Target, a response regulatory domain-containing protein from Chloroflexota: MMTKTVQALIIDDDAYNVYVMERFLDKENISYVTIGDTSNLEDELDRCEQIDLVLLDLEMPHKDGYEVIDILKERYGDSVPIVACTVHTAEINRARKIGFSGFIAKPLDMDRFSDQISRILSGEEIWEAR

Starting minibinder, 81 residues: QLIFAGSEELLEALKQIFRDLGKPESEVEAVERFQEENAGKIFPSVEDAFALFRRQNPDFSDSQMAVIQVHLHDIAEAQAQ

Predicted complex (target, then binder):
Amino acid sequence: MMTKTVQALIIDDDAYNVYVMERFLDKENISYVTIGDTSNLEDELDRCEQIDLVLLDLEMPHKDGYEVIDILKERYGDSVPIVACTVHTAEINRARKIGFSGFIAKPLDMDRFSDQISRILSGEEIWEAR
Amino acid sequence: QLIFAGSEELLEALKQIFRDLGKPESEVEAVERFQEENAGKIFPSVEDAFALFRRQNPDFSDSQMAVIQVHLHDIAEAQAQ
Repeated sequence: MMTKTVQALIIDDDAYNVYVMERFLDKENISYVTIGDTSNLEDELDRCEQIDLVLLDLEMPHKDGYEVIDILKERYGDSVPIVACTVHTAEINRARKIGFSGFIAKPLDMDRFSDQISRILSGEEIWEAR
Repeated sequence: QLIFAGSEELLEALKQIFRDLGKPESEVEAVERFQEENAGKIFPSVEDAFALFRRQNPDFSDSQMAVIQVHLHDIAEAQAQ
């Protein structure tokens, strides 16, 4: 019997931020797929298989996270939590109105991340500006 | 508590990551200098070591500092084993 691994989709164009997120997910034994360039987002999403959560940065130079959210909701509906992960914590109220499932401030906190992710995967919405 | 004992294995891994990210050697040099200067020092926490590194390297961006923070936690983790 094959144990199913949780898989996250990381959407963030900053290589340092991606590295840090990948390390945090590694510590949680969560696999991941990373999209750093949203120029061909829908083609990249077509290549993604089973995604259990999305971690989306709101600040990207070509297509910001608010433009991306509509594409993600059309593809995944309400079954996959779409969580904003950003340094722009003033955006929390806008992110809530637009339809994100949660909000985690950067820099990520190693002491809190395990709990945050566990709660998200259990269906809880996390709205934490710090 | 963190007794700072830089790990050659962890430093080589970090160097590879900076090379893969296409970043200047100055980032590697800053980490090497920090590890050399603080070898054997006792920090109350990883956060105290991180704060010192940030003070010594004010030109690092927030995202670069996040990588350094992960590295310092990796050192602390290896030490606890």

The site centres on the target helix carrying Tyr16, Tyr19, Val20, Arg23 and Lys27. Binder helices 1 and 4 cover its aromatic and aliphatic side chains, while binder Asp74 and Glu77 pair with its basic ones. All structures and outcomes here are computed, not measured in an assay. Residues belong to the binder unless marked as the target's.

Carrying Phe50 to His and Ser63 to Pro, the binder is predicted to hold the target more strongly than the starting design does. In helix 4, Ser63 only grazes target Asp14, Tyr16 and Asn17, whereas the proline ring rests against them. Position 50 makes no lasting target contact either way. The closer fit may help, but neither substitution is isolated. This mutant becomes the current lead.

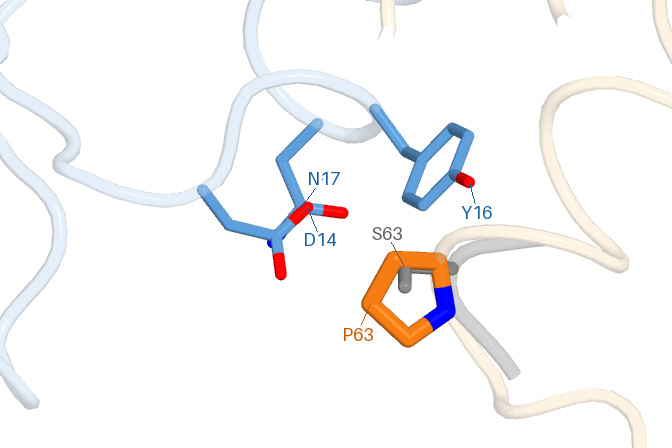
Ser63 to Pro, with the old side chain gray, the new one orange, and target Asp14, Tyr16 and Asn17 blue. Only one of the repeated predictions is pictured each time, with dashes for its possible hydrogen bonds; the text follows the consensus of the predictions, so the two can differ.

Leu21 to Ile, Val31 to Ile and Ala66 to Ser together seem to help predicted binding. Ile21, in helix 1, keeps the contacts with target Ala15 and Tyr16, Ser66 still meets target Val20, and position 31 stays off the interface. Target Tyr16 switches its hydrogen bond from binder Glu27 to Gln64, which may seat its ring better. All three substitutions carry forward.

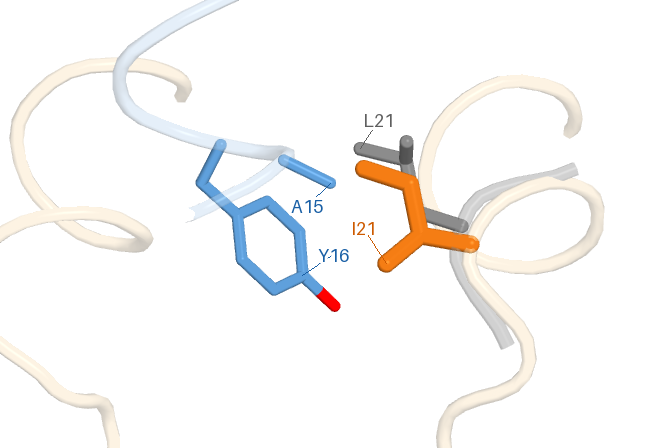
Leu21 to Ile beside target Ala15 and Tyr16.

With Ile21 to Val and Pro63 to Leu, the complex is expected to be less stable than the current lead's. Val21 keeps the same partners, but Leu63 leaves target Asp14, Tyr16 and Asn17 for target Val87 and Pro107. Val67 also loses target Val20, suggesting a poorer fit along the target helix.

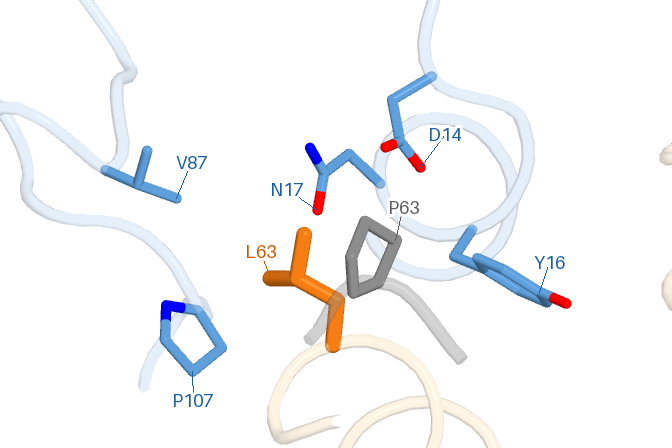
Pro63 to Leu with target Asp14, Tyr16, Asn17, Val87 and Pro107.

Relative to the current lead, a mutant with Phe18 to Met, Gln64 to Thr and Gln69 to Asp is predicted to bind far worse. It cannot be placed reliably, so its contacts are unknown. In the lead, Phe18 and Gln64 both hold target Tyr16, while Gln69 only skims target Pro107 and Leu108. Losing an aromatic neighbour and a long hydrogen-bonding side chain around that tyrosine is a plausible cause.

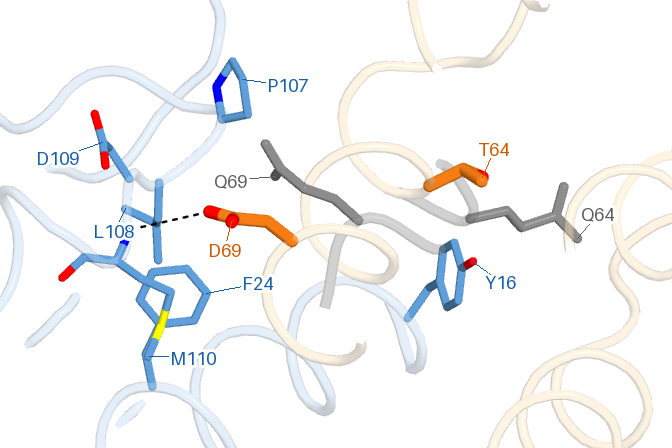
Gln69 to Asp and Gln64 to Thr with target Tyr16, Phe24 and Pro107 through Met110.

Engineered into the current lead, Glu27 to Tyr, Pro63 to Arg and Asp74 to Tyr greatly loosen modelled binding. No dependable arrangement emerges. Glu27 is marginal in the lead, but tyrosine cannot replace the salt bridges from Asp74 to target Arg23 and Lys27, and arginine may crowd the space that Pro63 fills.

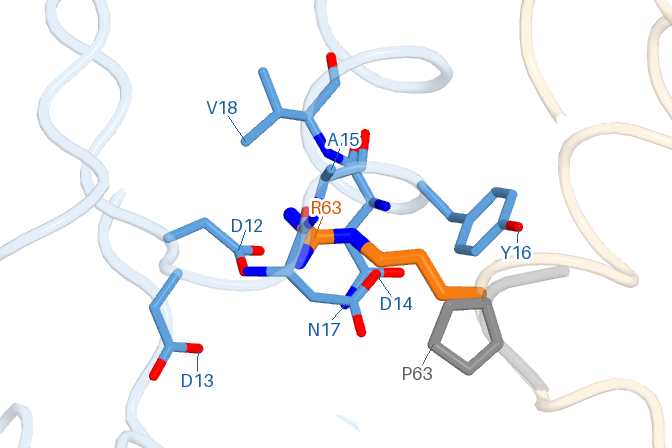
Pro63 to Arg, laid onto the earlier design's pose, with target Asp12 through Val18.

Carrying Pro24 to Asp, Leu52 to Tyr and Pro63 to Ser, the binder roughly matches the current lead in predicted strength. Positions 24 and 52 stay off the interface. Ser63 trades proline's packing for a hydrogen bond to target Asp14, and Asp20 and His71 gain hydrogen bonds to target Tyr16 and Tyr19, respectively. Helix 1 may pay for this, as Phe18 loses target Tyr16 and Ile21 loses target Ala15. The lead is unchanged.

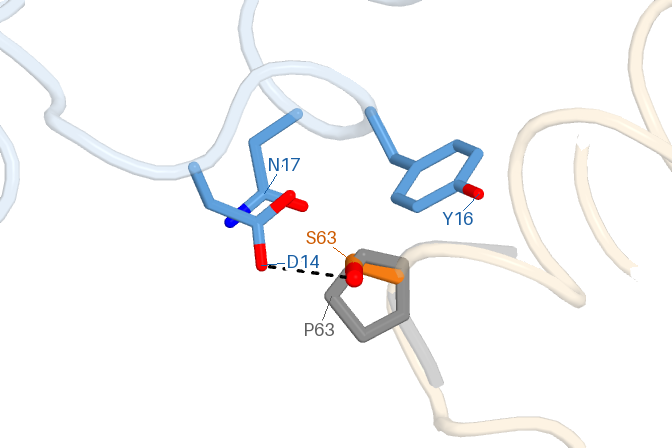
Pro63 to Ser beside target Asp14, Tyr16 and Asn17.

Phe18 to Val with Pro63 to Asp seems to hurt predicted binding badly. The binder's placement is uncertain, so explanations are tentative. Valine removes the ring that lies against target Tyr16, and aspartate would bring a negative charge near target Asp14.

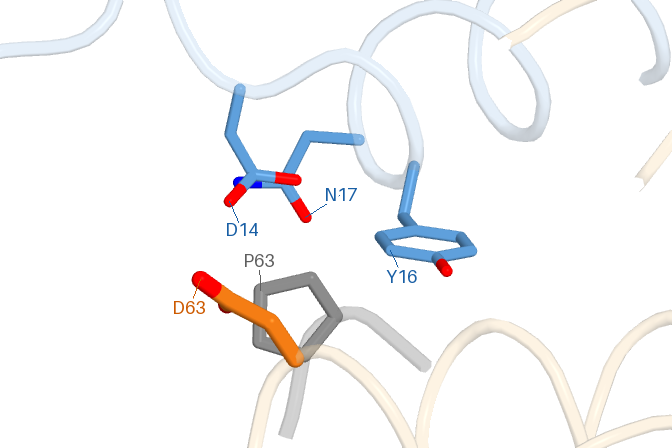
Pro63 to Asp, laid onto the earlier design's pose, with target Asp14, Tyr16 and Asn17.

If the binder acquires Ile17 to Leu and Pro63 to Phe, the complex is expected to be much less stable. Leu17 still meets target Tyr19, while Phe63 keeps target Tyr16 and Asn17 but not Asp14. Helix 4 gains contacts with target Pro107, Leu108 and Asp109, yet Gln64 loses its hydrogen bond and Val67 loses target Val20. The bulky ring may displace the helix.

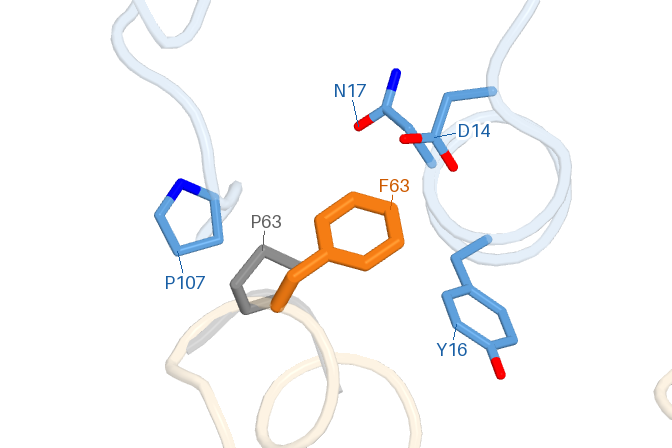
Pro63 to Phe, with the old binder laid onto the new pose, near target Asp14, Tyr16, Asn17 and Pro107.

Relative to the current lead, Ile21 to Met with His73 to Phe is predicted to bind worse. Met21 reaches target Tyr19 as well as Ala15 and Tyr16, and Phe73 meets target Met110 as histidine does. These contacts do not explain the decline.

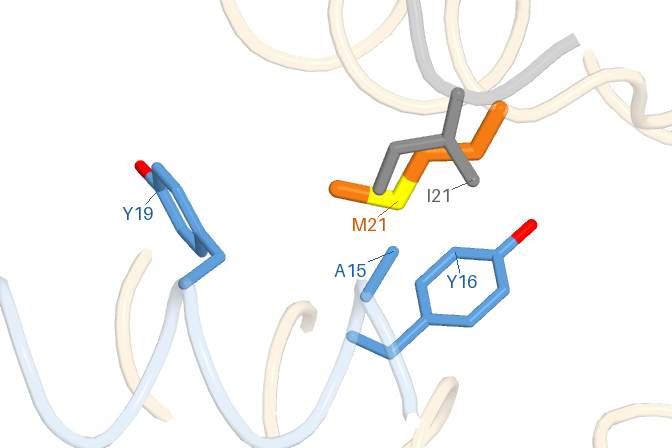
Ile21 to Met beside target Ala15, Tyr16 and Tyr19.

Introduced into the current lead, Ile21 to Leu and Lys23 to Arg sharply loosen computed binding. Leu21 retains target Ala15 and Tyr16, and Arg23, in a loop, lies against that tyrosine as lysine does. Pro63 loses target Asn17, a small change that hardly accounts for so large a drop.

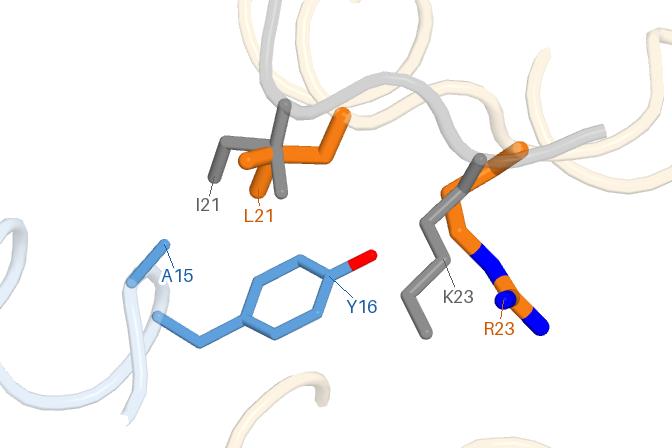
Ile21 to Leu and Lys23 to Arg beside target Ala15 and Tyr16.

Carrying Ile21 to Leu and Glu77 to Lys, the binder forms a much weaker predicted interaction than the current lead. Position 21 keeps its partners, but Lys77 loses the salt bridge to target Lys27 and may repel it. Leu21 also appears in the preceding mutant, so the charge reversal may not be the whole cause.

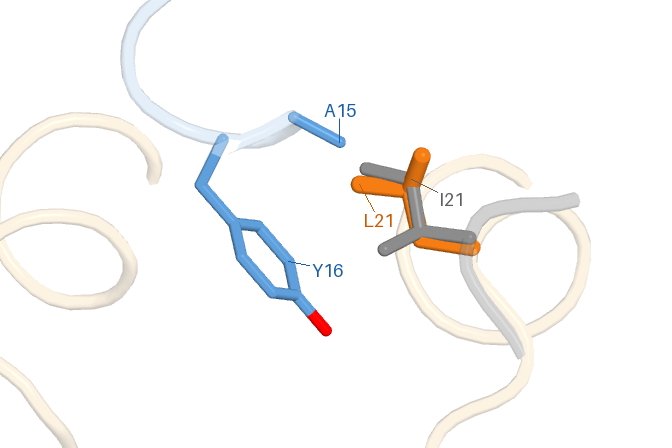
Ile21 to Leu beside target Ala15 and Tyr16.

Pro24 to Asp with Pro63 to Ser seems to help predicted binding. Loop residue Asp24 makes no lasting target contact. Ser63 replaces proline's packing with a hydrogen bond to target Asp14, a natural partner for a small hydroxyl side chain, and His71 now leans on and hydrogen-bonds to target Tyr19. The earlier mutant with this pair differs only by Tyr52, which therefore appears to cancel the gain from outside the interface. Both substitutions enter the current lead.

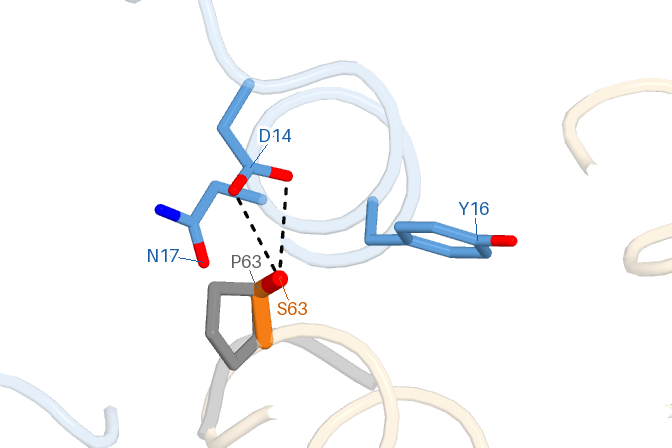
Pro63 to Ser with target Asp14, Tyr16 and Asn17.

With Phe18 to Leu and Glu77 to Asp, the complex is expected to be far less stable than the new lead's. Asp77 preserves the salt bridge to target Lys27, but Leu18 scarcely reaches target Tyr16. Gln64 and His71 lose their hydrogen bonds, and Val67 loses target Val20. The missing aromatic ring looks the likelier cause, though it is not tested alone.

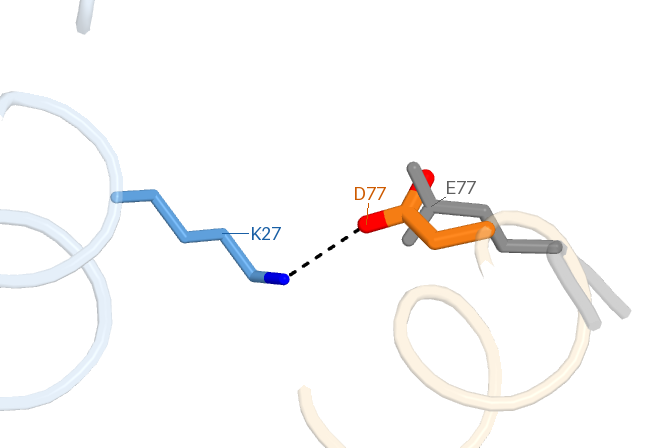
Glu77 to Asp beside target Lys27.

Relative to the current lead, Ser63 to Ala with Gln64 to Tyr is predicted to bind far worse. Both new side chains touch target Tyr16, but these positions no longer hydrogen-bond to target Asp14 and Tyr16. His71 also leaves target Tyr19. Glu27 regains its bond to target Tyr16, apparently without making up the loss.

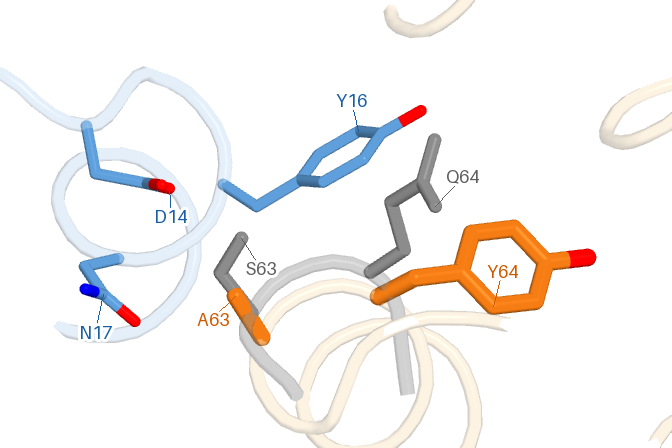
Ser63 to Ala and Gln64 to Tyr with target Asp14, Tyr16 and Asn17.

Engineered into the current lead, Phe18 to Tyr and Val67 to Pro greatly loosen modelled binding. Tyr18 keeps target Tyr16, and Pro67 keeps target Tyr16, Tyr19 and Val20, but the hydrogen bond to target Tyr16 passes from binder Gln64 to Glu27. Proline lacks a backbone amide hydrogen and may distort helix 4 here.

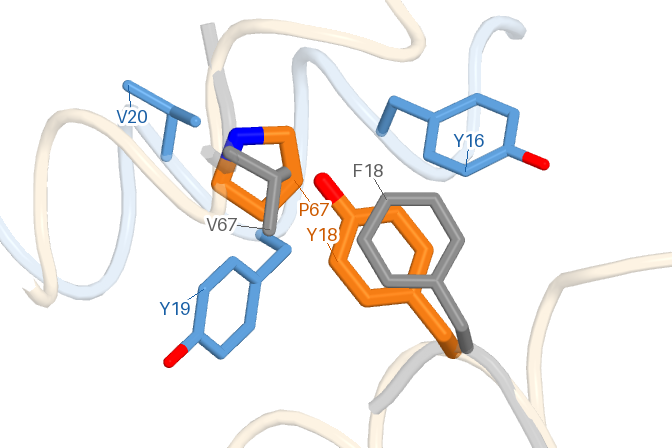
Val67 to Pro and Phe18 to Tyr with target Tyr16, Tyr19 and Val20.

Carrying Gly22 to Phe and His73 to Met, the binder forms a much weaker predicted interaction than the current lead. Gly22 only brushes target Tyr16, whereas Phe22 covers target Ala15, Tyr16 and Tyr19, and Met73 gains target Met110. However, Ile21 loses its target contacts and His71 its hydrogen bond. The added ring seems to compete for surface already occupied.

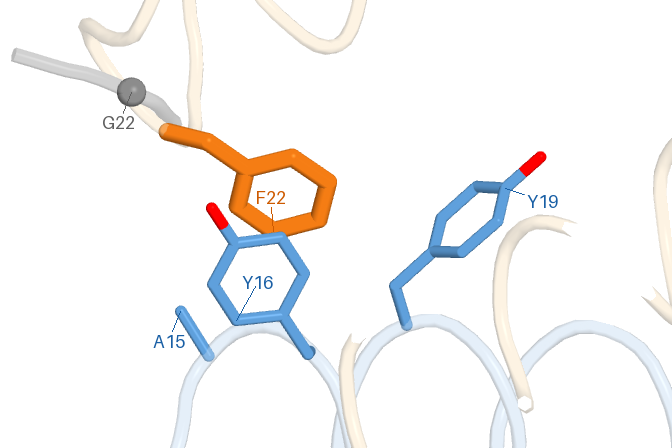
Gly22 to Phe beside target Ala15, Tyr16 and Tyr19.

Ser66 to Glu, His71 to Leu and Glu77 to Tyr together seem to hurt predicted binding severely. Glu66 settles against target Pro107, which serine only grazes, but Leu71 and Tyr77 make no lasting target contact. Losing both the hydrogen bond to target Tyr19 and the salt bridge to target Lys27 probably outweighs the new packing.

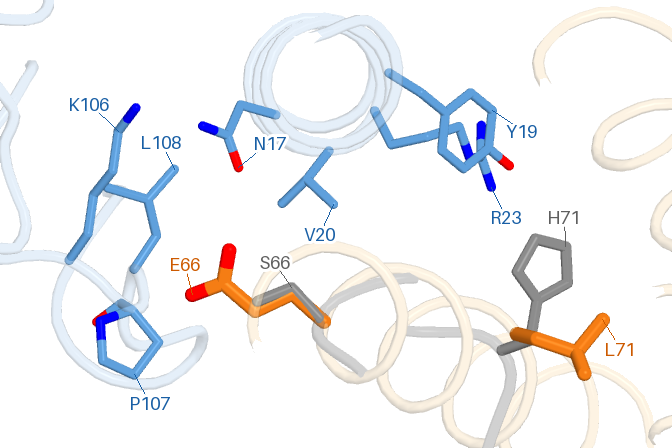
Ser66 to Glu and His71 to Leu with target residues including Tyr19, Val20, Arg23 and Pro107.

The best design overall is the lead obtained with Pro24 to Asp and Pro63 to Ser: QLIFAGSEELLEALKQIFRDIGKDESEVEAIERFQEENAGKIFPSVEDAHALFRRQNPDFSDSQMSVIQVHLHDIAEAQAQ

It differs from the start by Leu21 to Ile, Pro24 to Asp, Val31 to Ile, Phe50 to His and Ala66 to Ser, with the original Ser63 restored. It is predicted to bind far better than the start, through a confidently modelled interface.

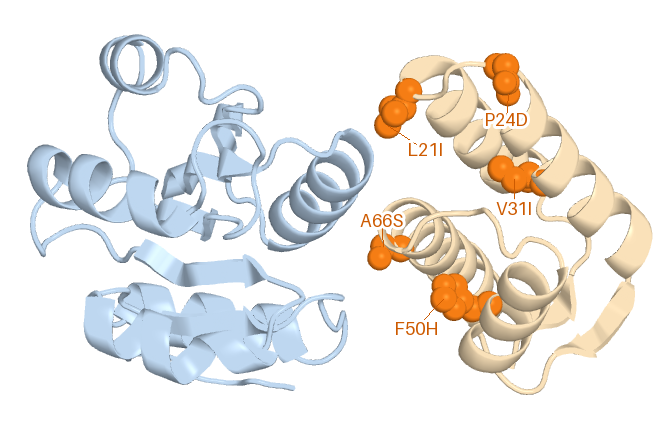
The final complex, with the target pale blue, the binder pale orange and side chains that differ from the start as orange spheres.

The predictions favor a binder that surrounds target Tyr16 with aromatic Phe18, branched Ile21 and the hydrogen-bonding amide of Gln64. Aliphatic Ile17, Val67 and Val70 cover target Tyr19 and Val20. Small, polar Ser63 bonds to target Asp14, His71 bonds to target Tyr19, and acidic Asp74 and Glu77 pair with target Arg23 and Lys27. Because the substitutions come in groups, these preferences are inferred. The predictions disfavor losing the ring at 18, bulk at 22, large or charged residues at 63, proline at 67, and removing either acid. Extra contacts appear to offer little when they disturb the fit around the two target tyrosines.